The target is the ATPase component of a bacterial ABC-type nitrate/sulfonate/bicarbonate transport system. Its site consists mostly of loops, where hydrophobic side chains lie among charged and polar ones.

Target sequence: MSELAYQPGRDAAPVVARLSRVGKRYGDNAVLDHIDFTVRKGESVALVGPSGTGKTTLLRLLAGLESASSGRTEVSANTSVVFQEPRLIQALRVWKNVLLDDAHKPDAKERARAALQDVGLEDKLTSWPVSLSGGQAQRVAVARALYRRPDLMLLDEPFSALDAFTRRSVQNLVLKLWAKYAFGLVIVTHDLDEALIVADRIVILSKGRICYEAQVNLPRERDVTSLEFNALKRDLLKQFSLSLS

Starting 66-residue minibinder: MSERLRRLVEKGASRYPEAAARAALRLVDRSRYGELMRLVIIRLMNDDRSQEFINAIGRVAAELER

Structure prediction before any mutation:
């Protein structure tokens, strides 16, 4: 039996999210206009853009937290979100934070241990969130998101509050889990290095529209000091600057 | 009902997080407190009091389950 259920191919992976000509308004305030956006299982996409361009609104649509004002949304019901703040419940032990609504079921601690092993925190099973470093707290949030076995994982500025060494460590963990479990991944970030490290595809959102899209044609374990990486980064900086006009 | 609970959760990041937490927990059976906590975590966006409400839900739920 093959241990690899799917190998990347041209069009073999199922779609886990599709927005077709989606618009979103809050009263008279139009925030998104004619968004076409597709994510496939096993794909990683970075959504970049300046503050106030609708990135949060797009993430909310993908998470099923909002309905589109126009157009059509088709997003997997099995979608998880990791926020910039880990949003751990301080009155619950780590294992209960991971499971939430499953915490009362049989074998809960064993299932939580397995989830925490994926993020290297099995020794924190019965710990309280206050005892965790910021990086450990974010790893718990990743374990919580992964426990639901999502088809799509959404990351909202997930590492911007972490120091550089911790950020790289948690980024590498997420990439390892993404490769292992083959979920669709969307990261919202303002950091072009992070976008180029994490994503197969980069999408620039400006003024409520997708204004640029590019494939990241770099082998994995990306080297931010390489000529190829920095050539792509220069192209993206140019496109980002153009999106402001 | 679910929409009413969502509005209460989204407002509960306001000035009185413990009172809002108690009101929210009255709307659900004890076996569903974990679902409420997941709803709270997911639905609270862009509020500087969000973590306070998340913690209040956890504290009040623990008191009620005693």
């Amino acid at each position: 039996m093959s241990e690899l259920a799917y190998q990347p191919g041209r069009d073999a992976a199922p779609v886990v999210a599709r927005l077709s000509r989606v618009g979103k308004r809050y009263g008279d305030n139009a925030v998104l206009d004619h968004i076409d956006f597709t994510v496939r299982k096993g794909e990683s996409v970075a959504l970049v853009g300046p503050s106030g361009t609708g990135k949060t609104t797009l993430l909310r649509l993908l998470a099923g937290l909002e309905s589109a004002s126009s157009g059509r949304t088709e997003v997997s019901a099995n979608t998880s979100v990791v926020f910039q703040e880990p949003r751990l419940i301080q009155a619950l032990r780590v294992w209960k934070n991971v499971l939430l609504d499953d915490a009362h079921k049989p074998d809960a601690k064993e299932r939580a241990r397995a989830a925490l092993q994926d993020v290297g925190l099995e020794d924190k099973l019965t710990s309280w969130p206050v005892s965790l470093s910021g990086g450990q707290a974010q790893r718990v949030a990743v374990a919580r998101a992964l426990y639901r076995r999502p088809d799509l994982m959404l990351l909202d500025e997930p590492f911007s509050a972490l120091d550089a060494f911790t950020r790289r460590s948690v980024q590498n963990l997420v990439l390892k889990l993404w490769a292992k479990y083959a979920f669709g991944l969307v990261i919202v970030t303002h950091d072009l290095d992070e976008a180029l490290i994490v994503a197969d595809r980069i999408v620039i959102l400006s003024k409520g529209r997708i204004c640029y899209e590019a494939q990241v044609n770099l082998p994995r374990e990306r080297d931010v000091t390489s000529l190829e990486f920095n050539a792509l980064k220069r192209d993206l900086l140019k496109q980002f600057s153009l999106s402001l006009s | 009902m679910s929409e009413r609970l969502r509005r209460l959760v989204e407002k509960g990041a306001s000035r009185y997080p413990e009172a809002a937490a108690r009101a929210a927990l009255r709307l659900v059976d004890r076996s569903r407190y974990g679902e409420l906590m997941r709803l709270v975590i997911i639905r609270l966006m862009n509020d500087d009091r969000s973590q306070e409400f998340i913690n209040a839900i956890g504290r009040v739920a623990a008191e009620l389950e005693r």

All structures and binding effects described here are computed predictions, not measurements. At the start, the binder's third and fourth helices and the loop between them meet the target's Arg87–Leu92 stretch, along with its Leu65, Leu100 and Asp101. Each mutant is made from, and compared with, the best design so far, called the incumbent.

## Mutant 1

What does Leu44→Phe do in the binder's loop?

Leu44→Phe makes predicted affinity much lower. Leu44 makes a backbone hydrogen bond to target Arg87, whereas the mutant cannot be placed reliably. The aromatic ring may be hard for this loop to accommodate.

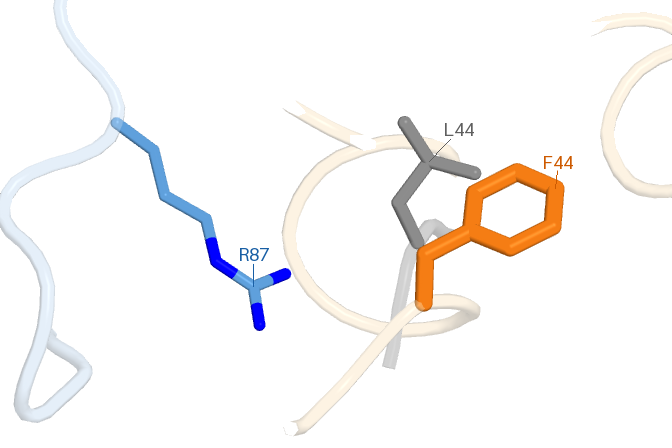
Leu44→Phe beside target Arg87, with the old side chain gray, the new one orange and the target's residues blue. The close-ups each come from a single predicted structure, whose polar contacts are dashed; only those that persist from model to model count as bonds in the text.

## Mutant 2

How do Gln51→Asp and Arg59→Leu fare in helix 4?

The pair is predicted to be strongly deleterious. Gln51 hydrogen-bonds to the backbone of target Leu88, while Arg59 only grazes target Ala91. No dependable complex emerges afterward. Aspartate may be too short for that bond, but neither change is tested alone.

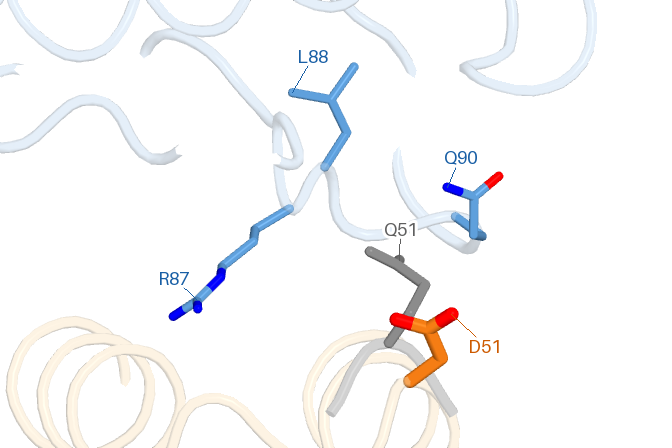
Gln51→Asp near target Arg87, Leu88 and Gln90.

## Mutant 3

What follows from Leu44→Glu with Gln51→Trp?

This mutant is far inferior by the score. The original residues hydrogen-bond to target Arg87 and Leu88, respectively, and their replacement leaves the binding mode uncertain. New charge in the loop, bulk on helix 4, or both could be responsible.

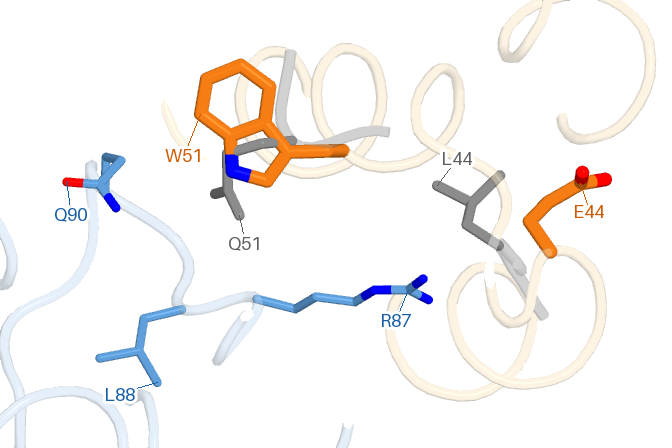
Leu44→Glu and Gln51→Trp with target Arg87, Leu88 and Gln90.

## Mutant 4

What follows from Met45→Pro with Gln51→Phe?

Predicted affinity is higher, and both changes enter the incumbent. In the loop, Met45's packing against target Arg60 gives way to proline's light touch on target Arg87. Phe51 trades the hydrogen bond to target Leu88 for packing against target Glu85 and Arg87. Binder Arg43 also loses its bond to target Leu65's backbone. Ring packing or a stiffer loop may outweigh these losses.

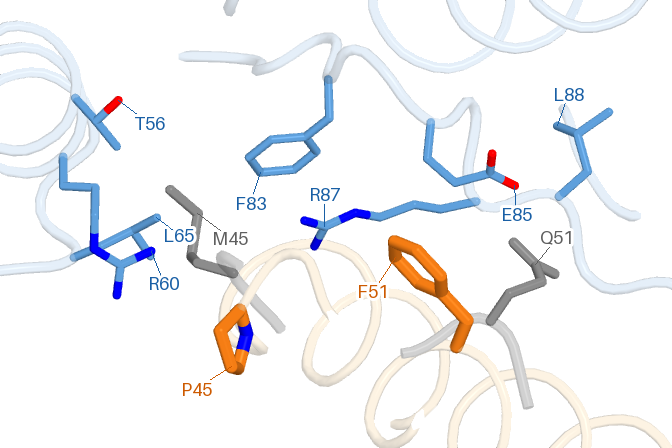
Met45→Pro and Gln51→Phe among target residues including Arg60, Glu85, Arg87 and Leu88.

## Mutant 5

How does helix 3 respond to Ile41→Gln?

Ile41→Gln is predicted to be highly deleterious. Ile41 lies against target Arg87, Ile89 and Arg144, and its backbone hydrogen-bonds to that Arg87. With glutamine, no convincing fit appears. A polar amide probably suits this patch poorly, since even arginines offer nonpolar stems for packing.

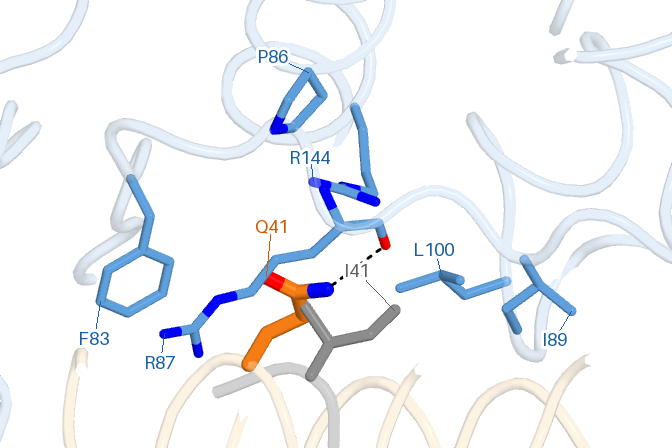
Ile41→Gln amid target Arg87, Ile89, Leu100 and Arg144.

## Mutant 6

Where do Ile42→Trp and Asn55→Tyr leave the design?

They leave it far inferior by the score. Ile42, on helix 3, rests against target Leu65. Asn55, on helix 4, contacts target Gln90 and hydrogen-bonds to its backbone. The mutant has no reliable placement, perhaps because one or both large rings crowd the interface.

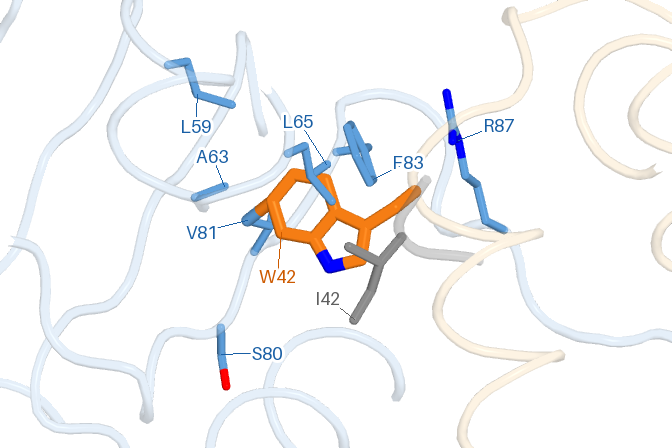
Ile42→Trp near target Leu65, Val81 and Phe83.

## Mutant 7

What is the effect of Asn46→Tyr in the loop?

With Asn46→Tyr, predicted affinity is much lower. Asparagine hydrogen-bonds to target Arg87, while tyrosine instead leans against target Glu85. The new packing apparently cannot replace a compact polar link to the arginine.

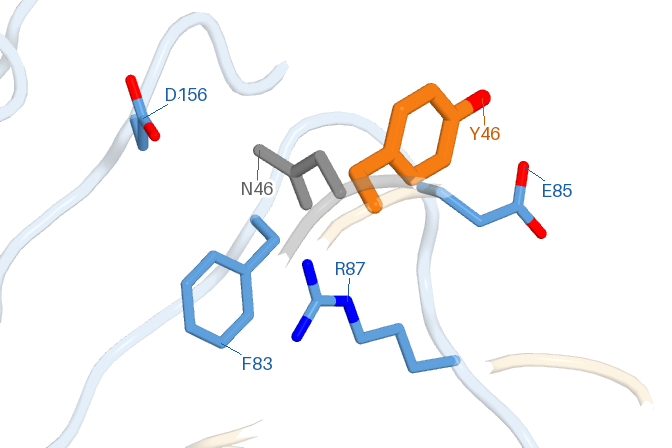
Asn46→Tyr with target Phe83, Glu85, Arg87 and Asp156.

## Mutant 8

How does Ile41→Met combine with Asn55→Ser?

The combination is predicted to be strongly deleterious. It alters residues that contact target Arg87, Ile89, Arg144 and Gln90, and the resulting complex is uncertain. Flexible methionine may fit less snugly than branched isoleucine, or serine may fall short of target Gln90.

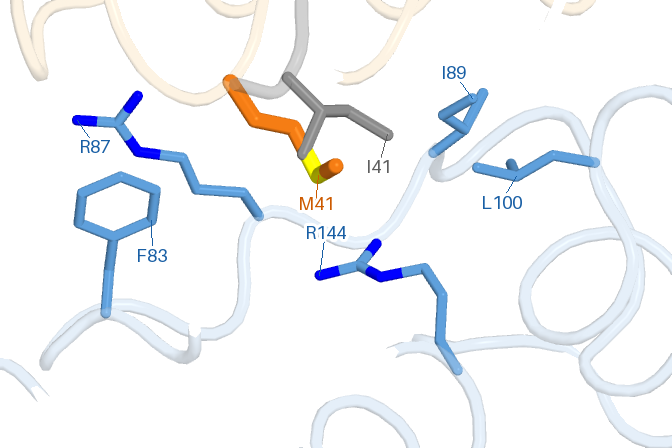
Ile41→Met beside target Arg87, Ile89, Leu100 and Arg144.

## Mutant 9

What happens with Ile41→Val and Ile54→Glu?

Predicted affinity is far lower. Both isoleucines, on helices 3 and 4, press against target Arg87, and the mutant yields no trustworthy arrangement. Valine shortens one hydrophobic side chain and glutamate puts charge in place of the other, so either could undermine the packing.

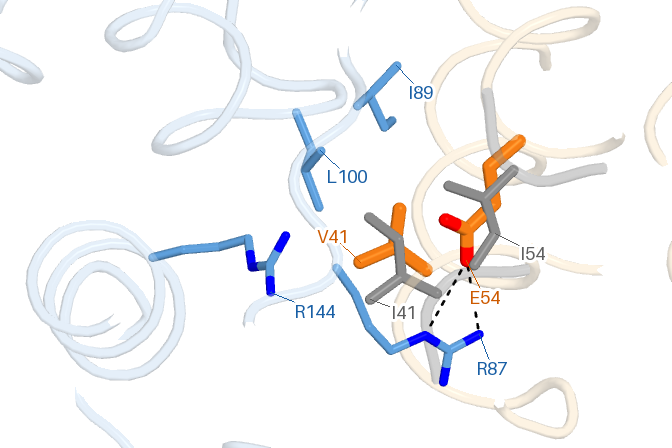
Ile41→Val and Ile54→Glu with target Arg87, Ile89, Leu100 and Arg144.

## Mutant 10

How do Met37→Leu and Asn46→Asp compare with the incumbent?

Together they are inferior by the score. On helix 3, Met37 reaches target Ile89, Leu92 and Leu100, of which leucine keeps only Ile89, although binder Ile41 picks up Leu100. Asp46 turns the hydrogen bond to target Arg87 into a salt bridge. Reduced reach or the cost of burying charge might explain the decline.

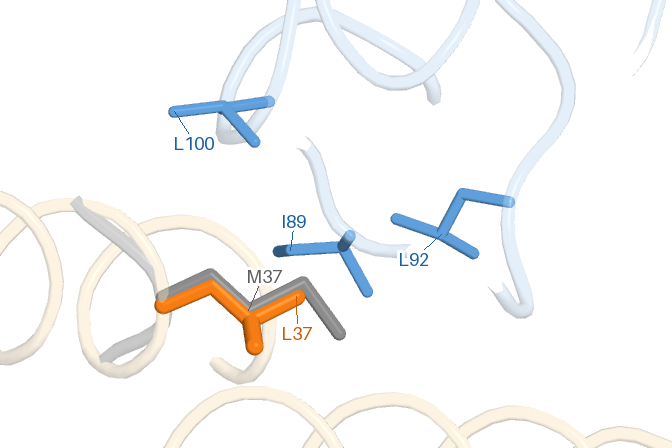
Met37→Leu near target Ile89, Leu92 and Leu100.

## Mutant 11

What does Ile42→Ala do on helix 3?

Ile42→Ala is predicted to be beneficial and is carried forward. Isoleucine packs against target Leu65, whereas alanine merely brushes target Arg60, Leu65, Phe83 and Arg87. Binder Arg43 gains a backbone hydrogen bond to target Arg60, while binder Arg38 loses its packing against target Leu100. A smaller side chain may let the helix settle more comfortably.

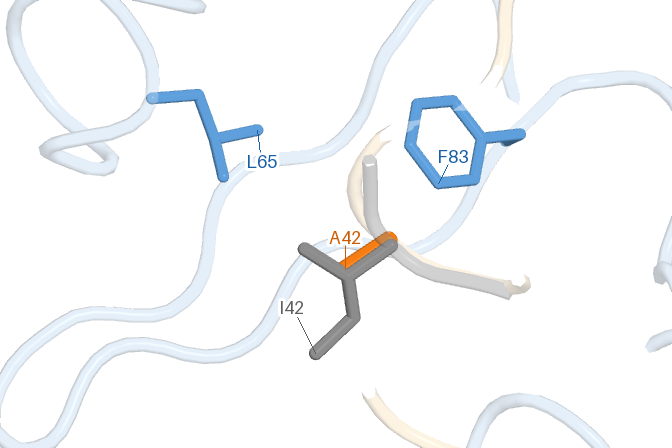
Ile42→Ala beside target Leu65 and Phe83.

## Mutant 12

What comes of the reversal Phe51→Gln?

Phe51→Gln gives much lower predicted affinity. The hydrogen bond to target Leu88's backbone returns, and binder Pro45 gains a backbone bond to target Arg87. However, the ring's packing against target Glu85 and Arg87 disappears, and in this background it seems to matter more.

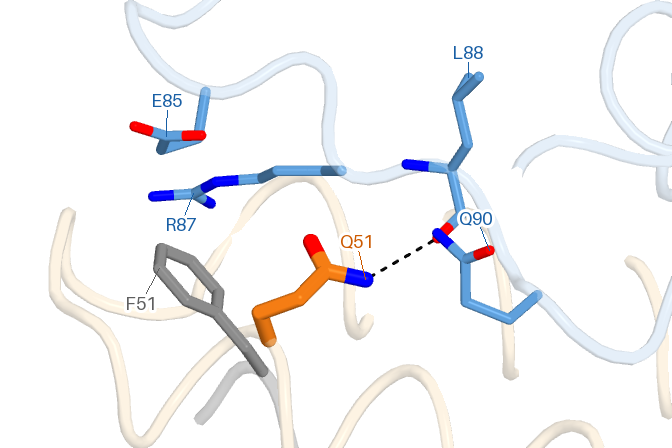
Phe51→Gln with target Glu85, Arg87, Leu88 and Gln90.

## Mutant 13

What if Leu44→Gln accompanies Phe51→Gln?

The pair is superior by the score and becomes the incumbent. Gln44 keeps the backbone bond to target Arg87, and Gln51 again exchanges ring packing for a bond to target Leu88. Binder Pro45 and Asn46 gain hydrogen bonds to target Arg87 and Asp156, respectively. Binder Arg38 regains target Leu100, while binder Arg43 loses its bond to target Arg60.

Only Gln44 distinguishes this design from mutant 12, so it accounts for the difference between them. Its own contact is unchanged, which suggests an indirect effect on the loop's shape.

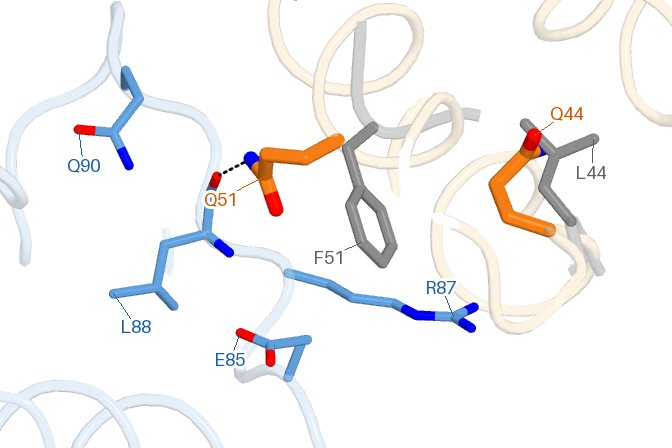
Leu44→Gln and Phe51→Gln near target Glu85, Arg87, Leu88 and Gln90.

## Mutant 14

How do Leu5→Ile and Asn46→Asp fare?

They are predicted to be deleterious. Position 5, on helix 1, has no lasting target contact with either side chain. Asn46 bonds to target Arg87 and Asp156, but aspartate holds neither, and binder Pro45 loses its bond too. Repulsion from target Asp156 is plausible, though an effect of Ile5 on the fold cannot be excluded.

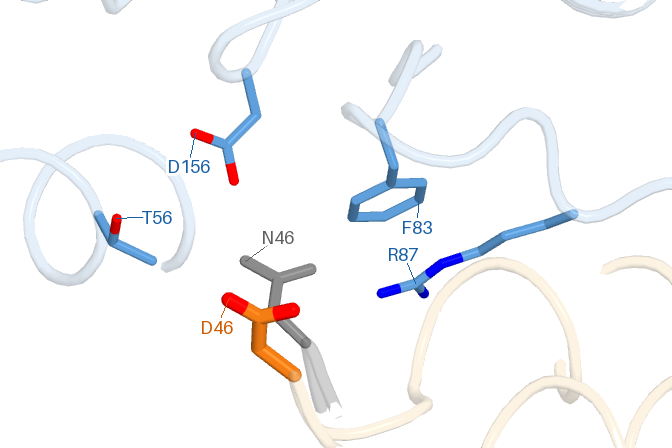
Asn46→Asp among target Thr56, Phe83, Arg87 and Asp156.

## Mutant 15

What is the effect of Ile54→Val on helix 4?

Ile54→Val is far inferior by the score. Isoleucine spans target Arg87 and Ile89, while valine reaches only the latter. One extra carbon appears necessary to pack against the arginine.

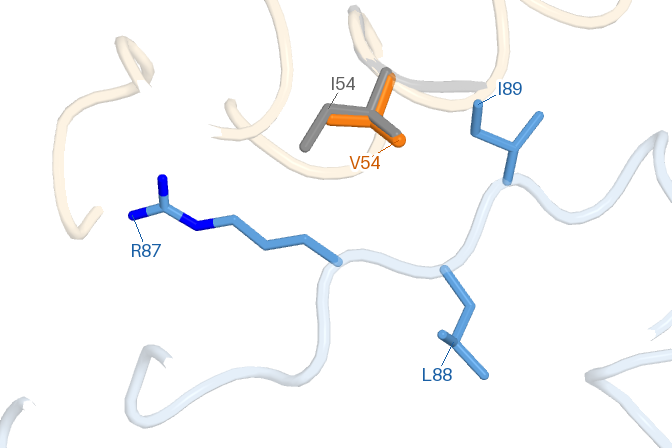
Ile54→Val beside target Arg87, Leu88 and Ile89.

## Mutant 16

How does helix 3 respond to Met37→Val with Ala42→Phe?

Predicted affinity is much lower. Met37 packs against target Ile89 and Leu100, whereas valine only skims the former. Phe42 replaces alanine's faint contacts with packing against target Val81 and Phe83, and binder Ile41 gains target Leu100 but loses target Arg144. Lost reach at 37, added bulk at 42, or both may unsettle the helix.

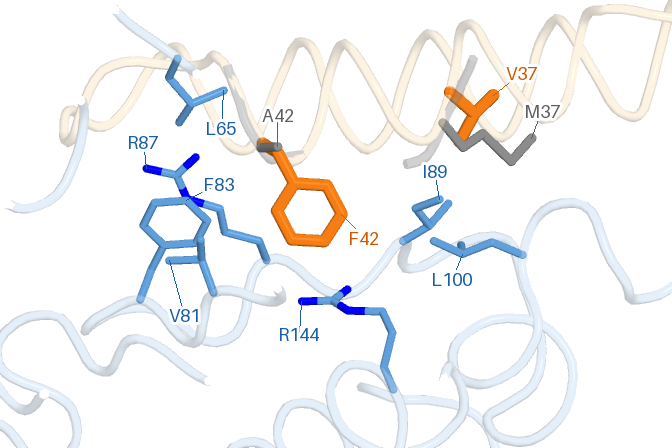
Met37→Val and Ala42→Phe with target residues including Val81, Phe83, Ile89 and Leu100.

## The resulting design

Mutant 13 is the best overall, with a confidently modelled interface and far higher predicted affinity than the start. It carries Ile42→Ala, Leu44→Gln and Met45→Pro, with position 51 back at glutamine.

Final sequence: MSERLRRLVEKGASRYPEAAARAALRLVDRSRYGELMRLVIARQPNDDRSQEFINAIGRVAAELER

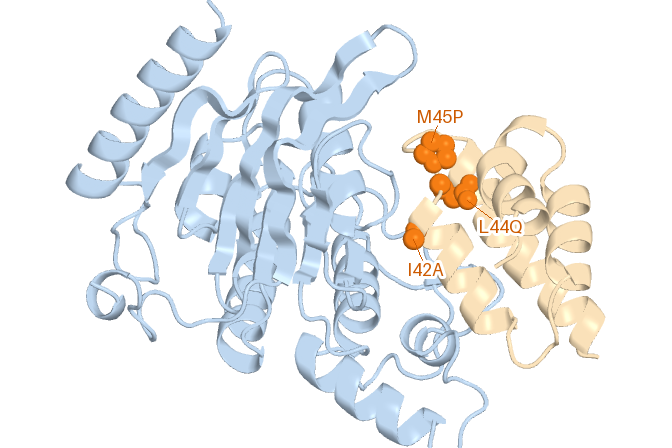
The final complex, with the target pale blue, the binder pale orange and side chains that differ from the start as orange spheres.

The predictions favor a binder that surrounds target Arg87 and covers neighboring Ile89. Binder Ile41 and Ile54 supply branched hydrophobic packing, while the backbone at 44 and 45 and the neutral Asn46 supply hydrogen bonds. Alanine is preferred at 42. At 51, phenylalanine beats glutamine alongside Leu44, but glutamine at both positions does better still.

The favored design also keeps a long Met37 against target Ile89 and Leu100, Arg38 in a salt bridge with target Asp101, and Asn55 at target Gln90, though no single change tests these. The predictions argue against aromatic rings at 44 or 46, a polar residue at 41 and shortening at 54. Less certainly, because the evidence comes from paired changes, they disfavor large rings at 42, shorter side chains at 37 and negative charge at 46.